Side-chain changes in a minibinder against a cupin protein

The target was a cupin domain-containing protein from Actinomycetota, and the sequence used may be just one domain of it.

Target sequence: MEAVNIFSAENLEGRVDVARALRSTATTMFIYDLAPGQSSSPYHYEYEEEWLLVIEGTIVVRAPDGEHPLERGDLVCFPPGPAGAHKLMNRSESPARTLMFSSSRVPAVSVYPDSDKIAVWPGDDANELIFKRSTAVPWSDGEEGWDKAL

The site was made mostly of strands and loops. The target's P107, V109, I118, V120, P122, L129 and F131 offered a nonpolar surface, accompanied by Y47, the charged E48, R105 and R133, and a loop running from A136 to W139.

Starting binder, 65 residues: GRFELTKKLTRTFEDEGETIRVTTTTIKEYDGDDITIYLTIKVVFTNPDGTRVIEVRRKRKEKRN

This is the structural model for those sequences.
């Protein structure tokens, strides 16, 4: 059995990638360390159920229904889709530490409502690709006469 | 070069009248020690008022080991 101690594990840029460290293929799992005034990501949602546990300190979570203060020991589940949109923010004067985990399936999609973007993680070794949703064209673009028997 | 379809994955996501279908396709081309990887991503948004598409192609090169 292999184990990771999150209090002694290597922290790279405020993150501990627990799932990678333990060779998980079905889940994502991260420890996020948030300095005072820091946020972990823009406001977004995914299509995986994602869990958040506050390990230390306090944070504020922006969700579709408003902002929610959370403290050590609080646990939240973000449903797939727009109802699970979130942004984690440390507005305190002390460090905060959180655990976030979800199922991991590919291709994966993240949506960023504030900036009208969609991110796709295609699978394999490829990096995510991020698009403005406004770059989408009608499916008939360049298909003149599609509705005729020609 | 010899071409090989190595992966094609599709997932569909639905929210209140919008369907998002994502297909990723990976093709490898082998030419001696060179490998070229072709990635196609197609995202289809279907709504009651119409269907819109994003399609992107990328390639990268590797060396065979």
């Amino acid at each position: 059995m292999e184990a990771v101690n999150i209090f002694s594990a290597e922290n790279l840029e405020g993150r501990v990638d627990v799932a990678r460290a333990l060779r998980s293929t079905a889940t994502t799992m991260f420890i996020y360390d948030l300095a005072p005034g820091q946020s972990s990501s823009p406001y977004h949602y995914e299509y995986e159920e994602e869990w958040l546990l506050v390990i230390e300190g306090t944070i504020v979570v922006r969700a579709p229904d408003g902002e929610h203060p959370l403290e050590r020991g609080d646990l939240v589940c973000f449903p797939p889709g727009p109802a699970g949109a979130h942004k984690l923010m440390n507005r305190s004067e002390s460090p905060a530490r959180t655990l976030m985990f979800s199922s991991s399936r590919v291709p994966a999609v993240s949506v960023y409502p504030d900036s009208d973007k969609i991110a796709v993680w295609p699978g394999d070794d490829a990096n995510e690709l991020i698009f403005k949703r406004s770059t989408a064209v009608p499916w008939s673009d360049g298909e003149e006469g599609w509705d005729k028997a020609l | 070069g010899r071409f090989e379809l190595t992966k094609k994955l599709t997932r569909t996501f639905e929210d209140e009248g919008e369907t998002i279908r994502v297909t990723t396709t990976t093709i490898k081309e082998y030419d001696g020690d060179d490998i070229t990887i072709y990635l196609t991503i197609k995202v289809v948004f279907t709504n009651p008022d119409g269907t819109r598409v994003i399609e992107v192609r990328r390639k990268r090169k590797e060396k065979r080991n």

The binder met this site with four strands. Each round altered the working design, meaning the best design so far, and was judged against it. All structures and outcomes described here were predicted by a model, and none was measured in an experiment.

Round 1 tried T26I in the binder's second strand, and predicted affinity stayed about level. Threonine had made a hydrogen bond to the target's D124, which isoleucine, lacking a hydroxyl, only grazed. That bond appeared dispensable, but the substitution brought no advantage and was not kept.

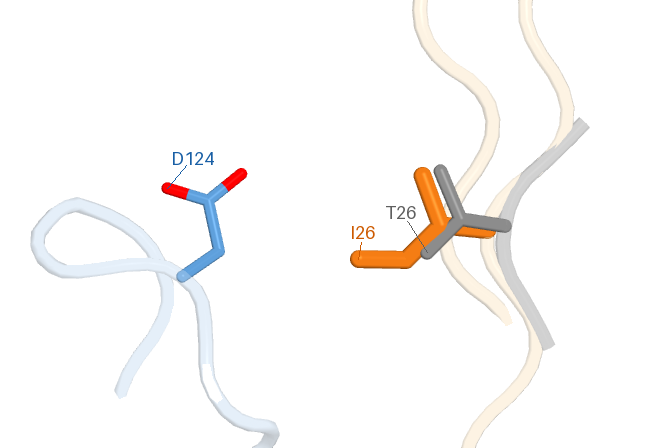
T26I beside the target's D124, with the old side chain gray, the new one orange and target residues blue. These views use one predicted model apiece and draw its polar contacts as dashes; the text follows the consensus of the predictions, so the two can differ.

In round 2, R52I in the fourth strand underperformed in silico and was dropped. Arginine had lain against the target's A136, V137 and P138, whereas isoleucine lost P138. A shorter, branched side chain may follow this loop less well, although contacts also shifted elsewhere.

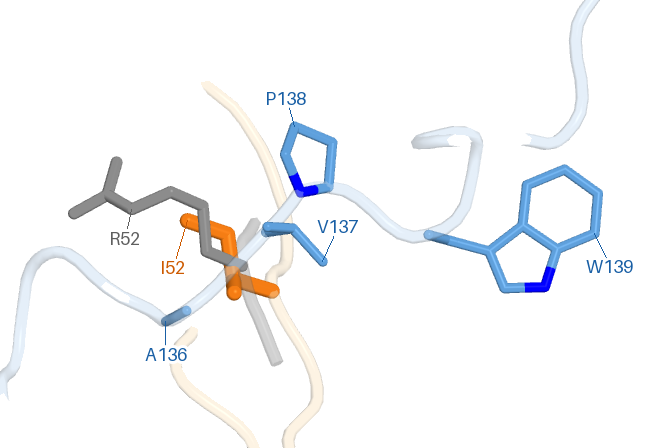
R52I with the target's A136, V137, P138 and W139.

Next door, T51L was predicted to be harmless in round 3. Both residues rested against the target's W139 and formed a backbone hydrogen bond with it. Such a bond needs no side-chain atoms, which may explain the tolerance. The working design kept threonine.

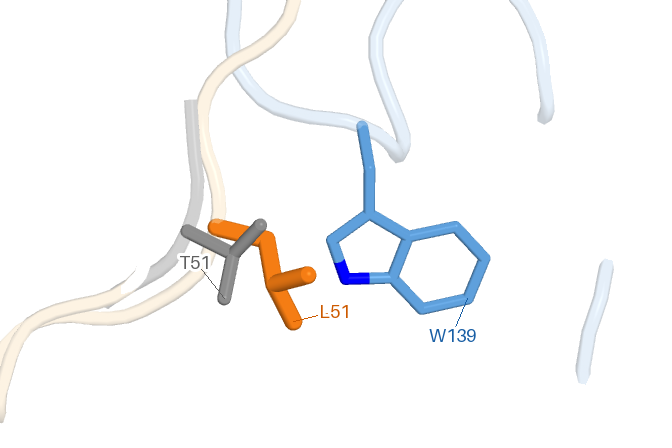
T51L next to the target's W139.

Round 4 made V53I, also in the fourth strand, and the design was about as likely to bind, by the model. Isoleucine preserved valine's backbone hydrogen bond to the target's V137 and its contact with W139. The extra carbon found no new partner, and valine stayed.

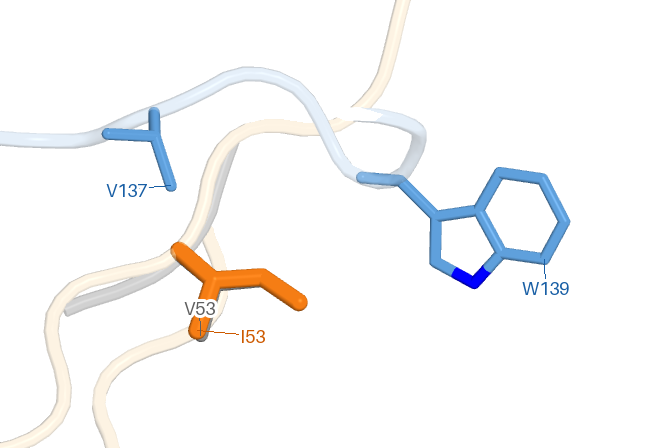
V53I with the target's V137 and W139.

R52M, in round 5, left predicted affinity essentially unchanged and was not adopted. Methionine touched the target's A136, V137 and P138, just as arginine had. Taken with R52I, this suggested that a long, flexible side chain mattered more here than a positive charge.

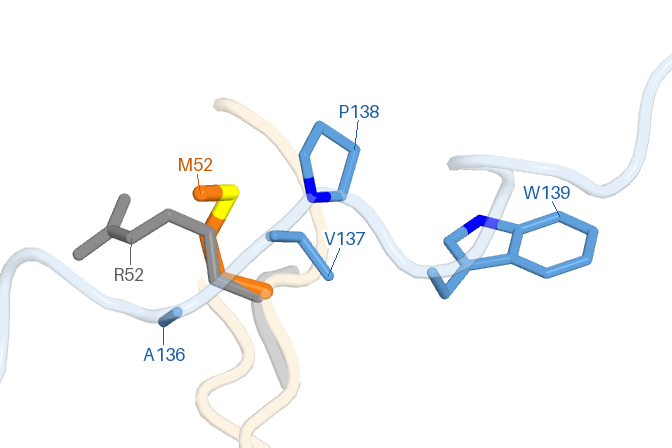
R52M alongside the target's loop from A136 to W139.

Round 6 brought T24S to the second strand, and it was equivalent by the score. Serine stayed against the target's P107 and P122 and added a hydrogen bond to the P122 backbone. Trading a methyl group for that bond gave no evident benefit, so threonine remained.

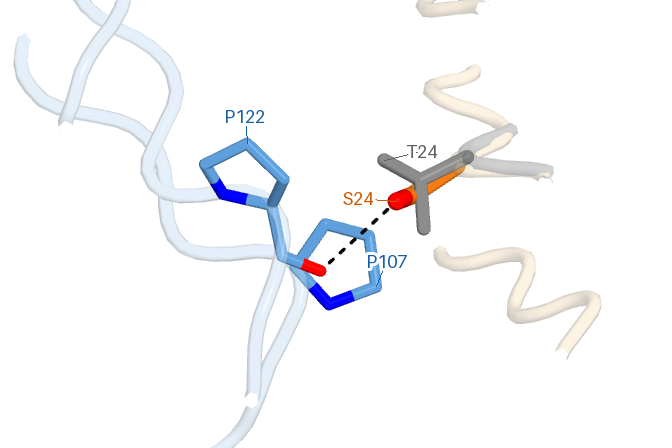
T24S with the target's P107 and P122.

With E18A in round 7, predicted affinity decreased sharply. This second-strand glutamate had formed a salt bridge, a pairing of opposite charges, with the target's R133, which alanine scarcely reached. The binder's D15 took up a bridge to R133, apparently without making up the loss. The backbone bond between the binder's T51 and the target's W139 also disappeared, so the damage may have spread beyond one ion pair. Glutamate was retained.

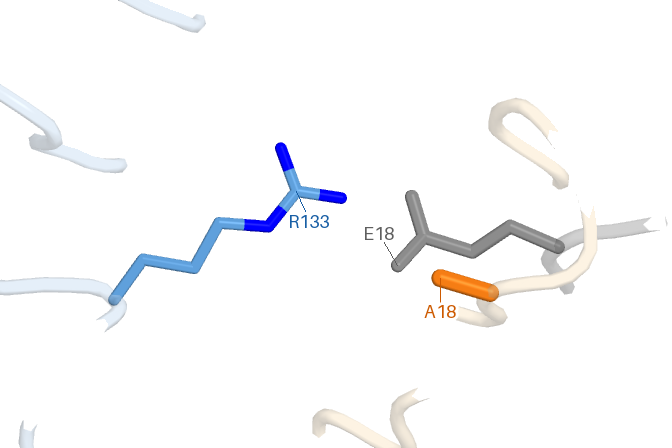
E18A near the target's R133.

In round 8, F13L in the first strand performed on a par with the working design in silico. Leucine met the same target residues as phenylalanine, Y47 and V109, suggesting that nonpolar bulk sufficed without an aromatic ring. It was not carried forward.

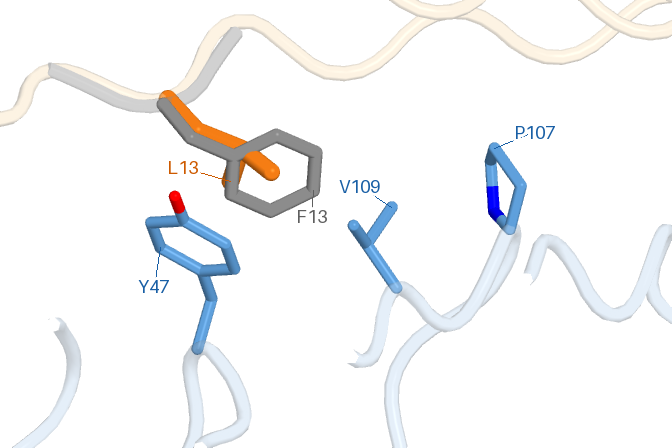
F13L with the target's Y47, P107 and V109.

D15E, further along that strand, was predicted to be neutral in round 9. Aspartate had hydrogen-bonded to the target's Y47 and touched both Y47 and P82. The longer glutamate kept the charge but only the P82 contact, so the bond to Y47 seemed nonessential. Aspartate stayed.

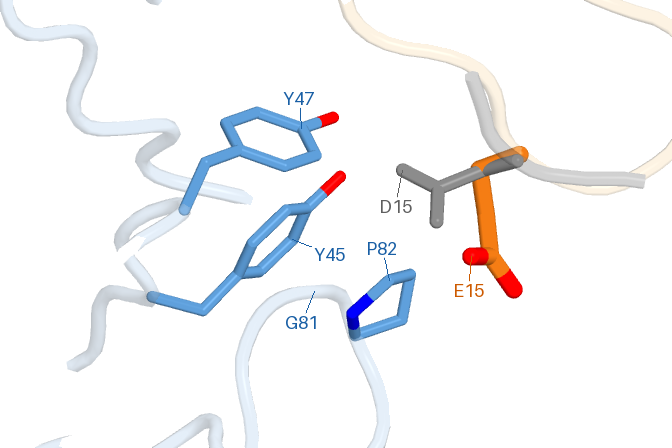
D15E among the target's Y45, Y47, G81 and P82.

Round 10 tested I54L in the fourth strand, with little change in predicted affinity. Leucine, equal in size but branched differently, maintained contact with the target's F131 and A136 and also reached T135. Either shape seemed to fit, and the working design was left alone.

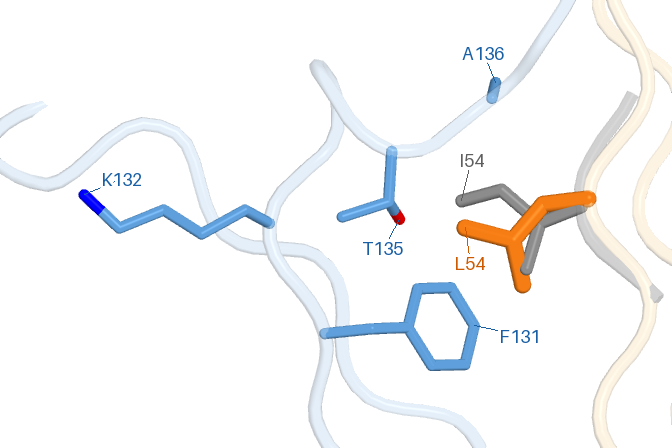
I54L with the target's F131, K132, T135 and A136.

V53H, in round 11, was neither superior nor inferior by the score and was set aside. Histidine lay against the target's A136, V137 and P138, giving up valine's backbone bond to V137 and its contact with W139. Meanwhile the binder's R52 gained a backbone bond to the target's W139. The strand may have compensated by pairing with the loop differently.

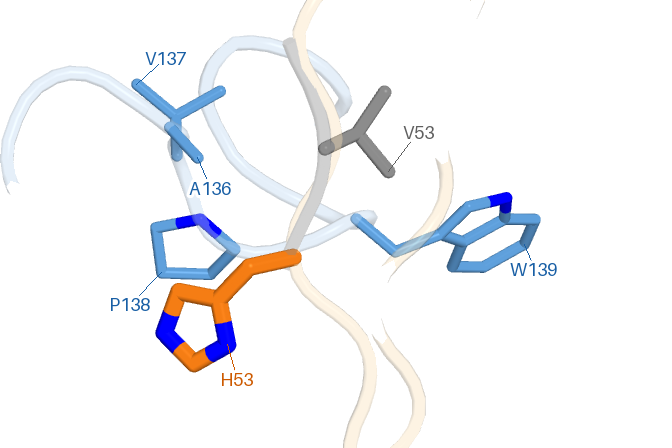
V53H beside the target's A136, V137, P138 and W139.

Round 12 introduced R11I in the first strand, making the design less likely to bind, by the model. Arginine had formed a salt bridge with the target's E48 and hydrogen bonds to the backbone of R105 and P107. Isoleucine could supply neither and only brushed R105. Those polar interactions probably outweighed any repulsion between the two arginines, and the binder kept R11.

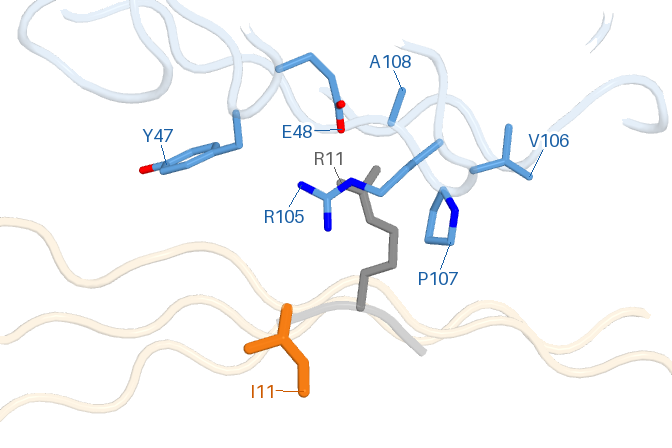
R11I with the target's Y47, E48 and R105 through A108.

E18I underperformed in silico in round 13 and was discarded. Like alanine, isoleucine lost the salt bridge and made little contact with the target's R133, though the setback was smaller. With both a small and a bulky nonpolar residue falling short, negative charge was the likely asset at this position.

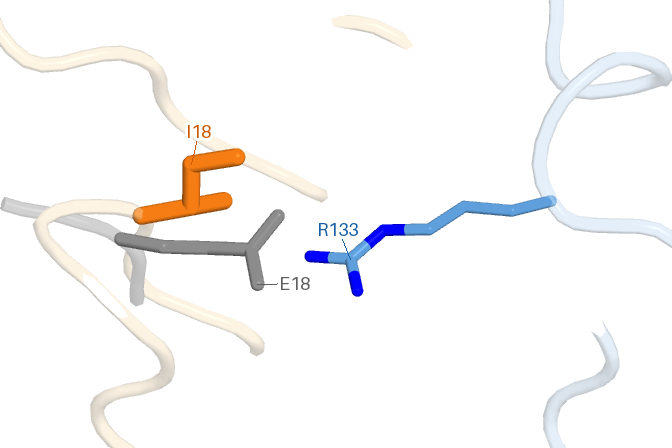
E18I near the target's R133.

In round 14, V43L in the third strand increased predicted affinity. Valine had hardly reached the target's I118 and V120, while leucine settled against both and against F131. The binder's V22 also gained contact with the target's V120. Leucine's extra reach plausibly filled a gap over these nonpolar strands, shielding more of them from water. V43L entered the working design.

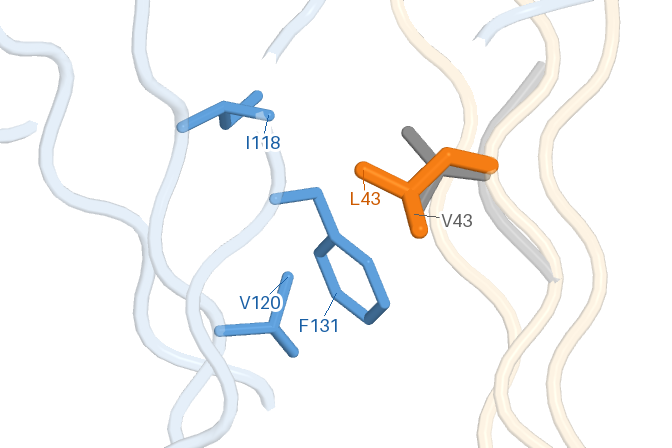
V43L with the target's I118, V120 and F131.

Round 15 added I54V to that design, and the result was far inferior by the score. Valine still touched the target's F131 and A136 and picked up T135, as the tolerated leucine had, so the local contacts did not explain the drop. Elsewhere, the binder's I20 and V22 lost contact with the target's I118 and V120, respectively. The position may need more volume than valine offers, although leucine had been tested before V43L was present. Isoleucine stayed.

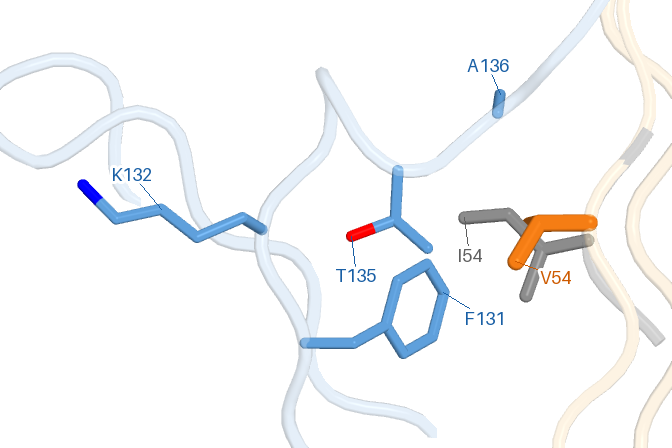
I54V with the target's F131, K132, T135 and A136.

Round 16 repeated V53I, now alongside the binder's L43, and it was again predicted to be harmless. The backbone bond to the target's V137 and the contact with W139 persisted, and the substitution was again left out.

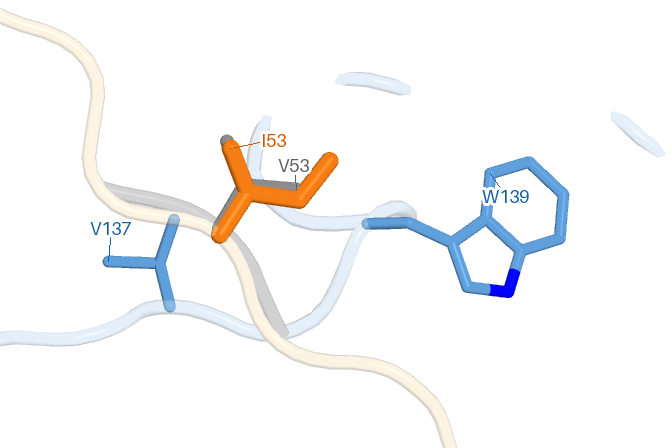
V53I beside the target's V137 and W139.

E16N, in a binder loop, made no appreciable difference to predicted affinity in round 17. Neither residue had a lasting contact with the target, which probably explains why this charge could be spared. The working design did not change.

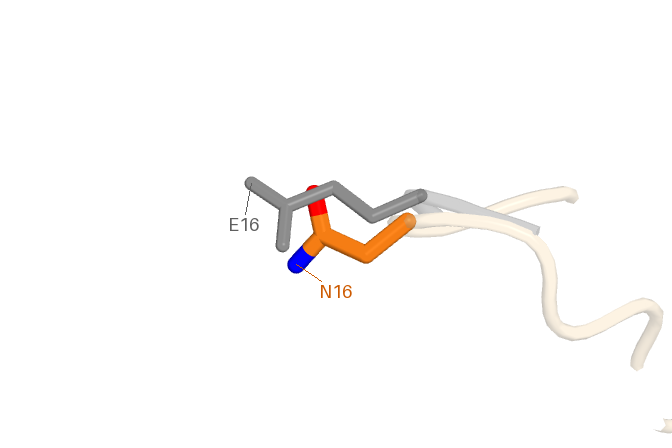
E16N, with no target residue close enough to be drawn.

In round 18, D34E in the third strand matched the working design in silico and was not taken up. It lengthened an acidic side chain that did not consistently meet the target in either form.

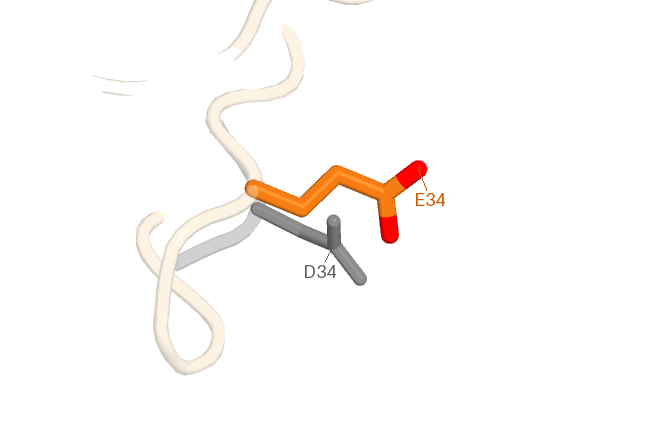
D34E, with no target residue near enough to show.

Round 19 tried T24V, which outperformed the working design in silico and was kept. In the design carrying L43, threonine had touched the target's P107 and P122 and hydrogen-bonded to the P122 backbone. Valine, with a methyl in place of the hydroxyl, gave up the bond but stayed against both prolines. Since serine had earlier made that bond to no advantage, a wholly nonpolar side chain may suit the proline rings better. Other shifts could have contributed: the binder's I41 reached the target's F131, and the binder's K7 exchanged its salt bridge with the target's D124 for a hydrogen bond to the P122 backbone.

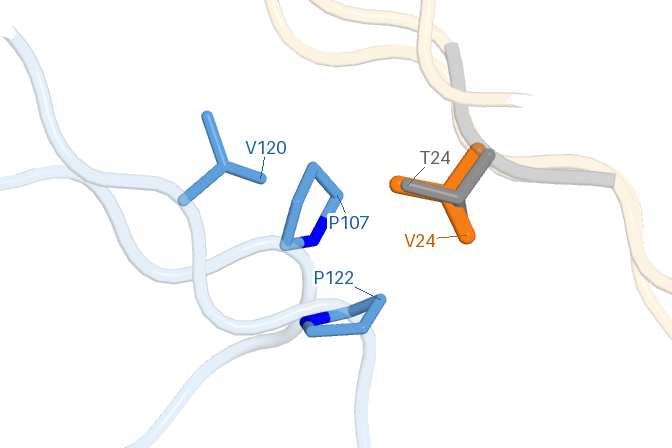
T24V with the target's P107, V120 and P122.

The best design overall carried V43L and T24V. It was more likely to bind than the starting design, by the model, and its interface was predicted with confidence.

Final binder: GRFELTKKLTRTFEDEGETIRVTVTTIKEYDGDDITIYLTIKLVFTNPDGTRVIEVRRKRKEKRN

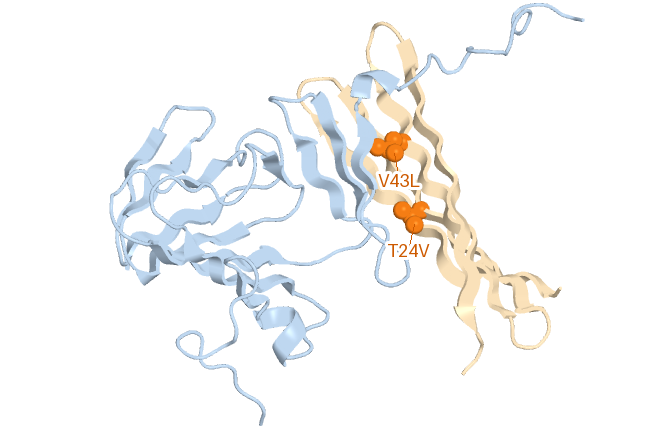
The final complex, with the target pale blue, the binder pale orange and the side chains from T24V and V43L as orange spheres.

The predictions favored a binder that covered the target's nonpolar surface closely. That meant leucine at binder position 43 against the target's I118, V120 and F131, valine at position 24 against the target's P107 and P122, and isoleucine or leucine at position 54 beside the target's F131 and A136. They also favored keeping the charged pairs, binder E18 with target R133 and binder R11 with target E48. Along the target's loop from A136 to W139, a long side chain such as arginine or methionine suited binder position 52, while positions 51 and 53, which paired through the backbone, were more tolerant.

The changes to avoid, by the model, were nonpolar replacements at binder positions 11 and 18, isoleucine at 52 and shrinking position 54 to valine. Side-chain hydrogen bonds from binder positions 15, 24 and 26 appeared expendable, and the predicted gains came from small changes that set more nonpolar side chain against nonpolar parts of the target.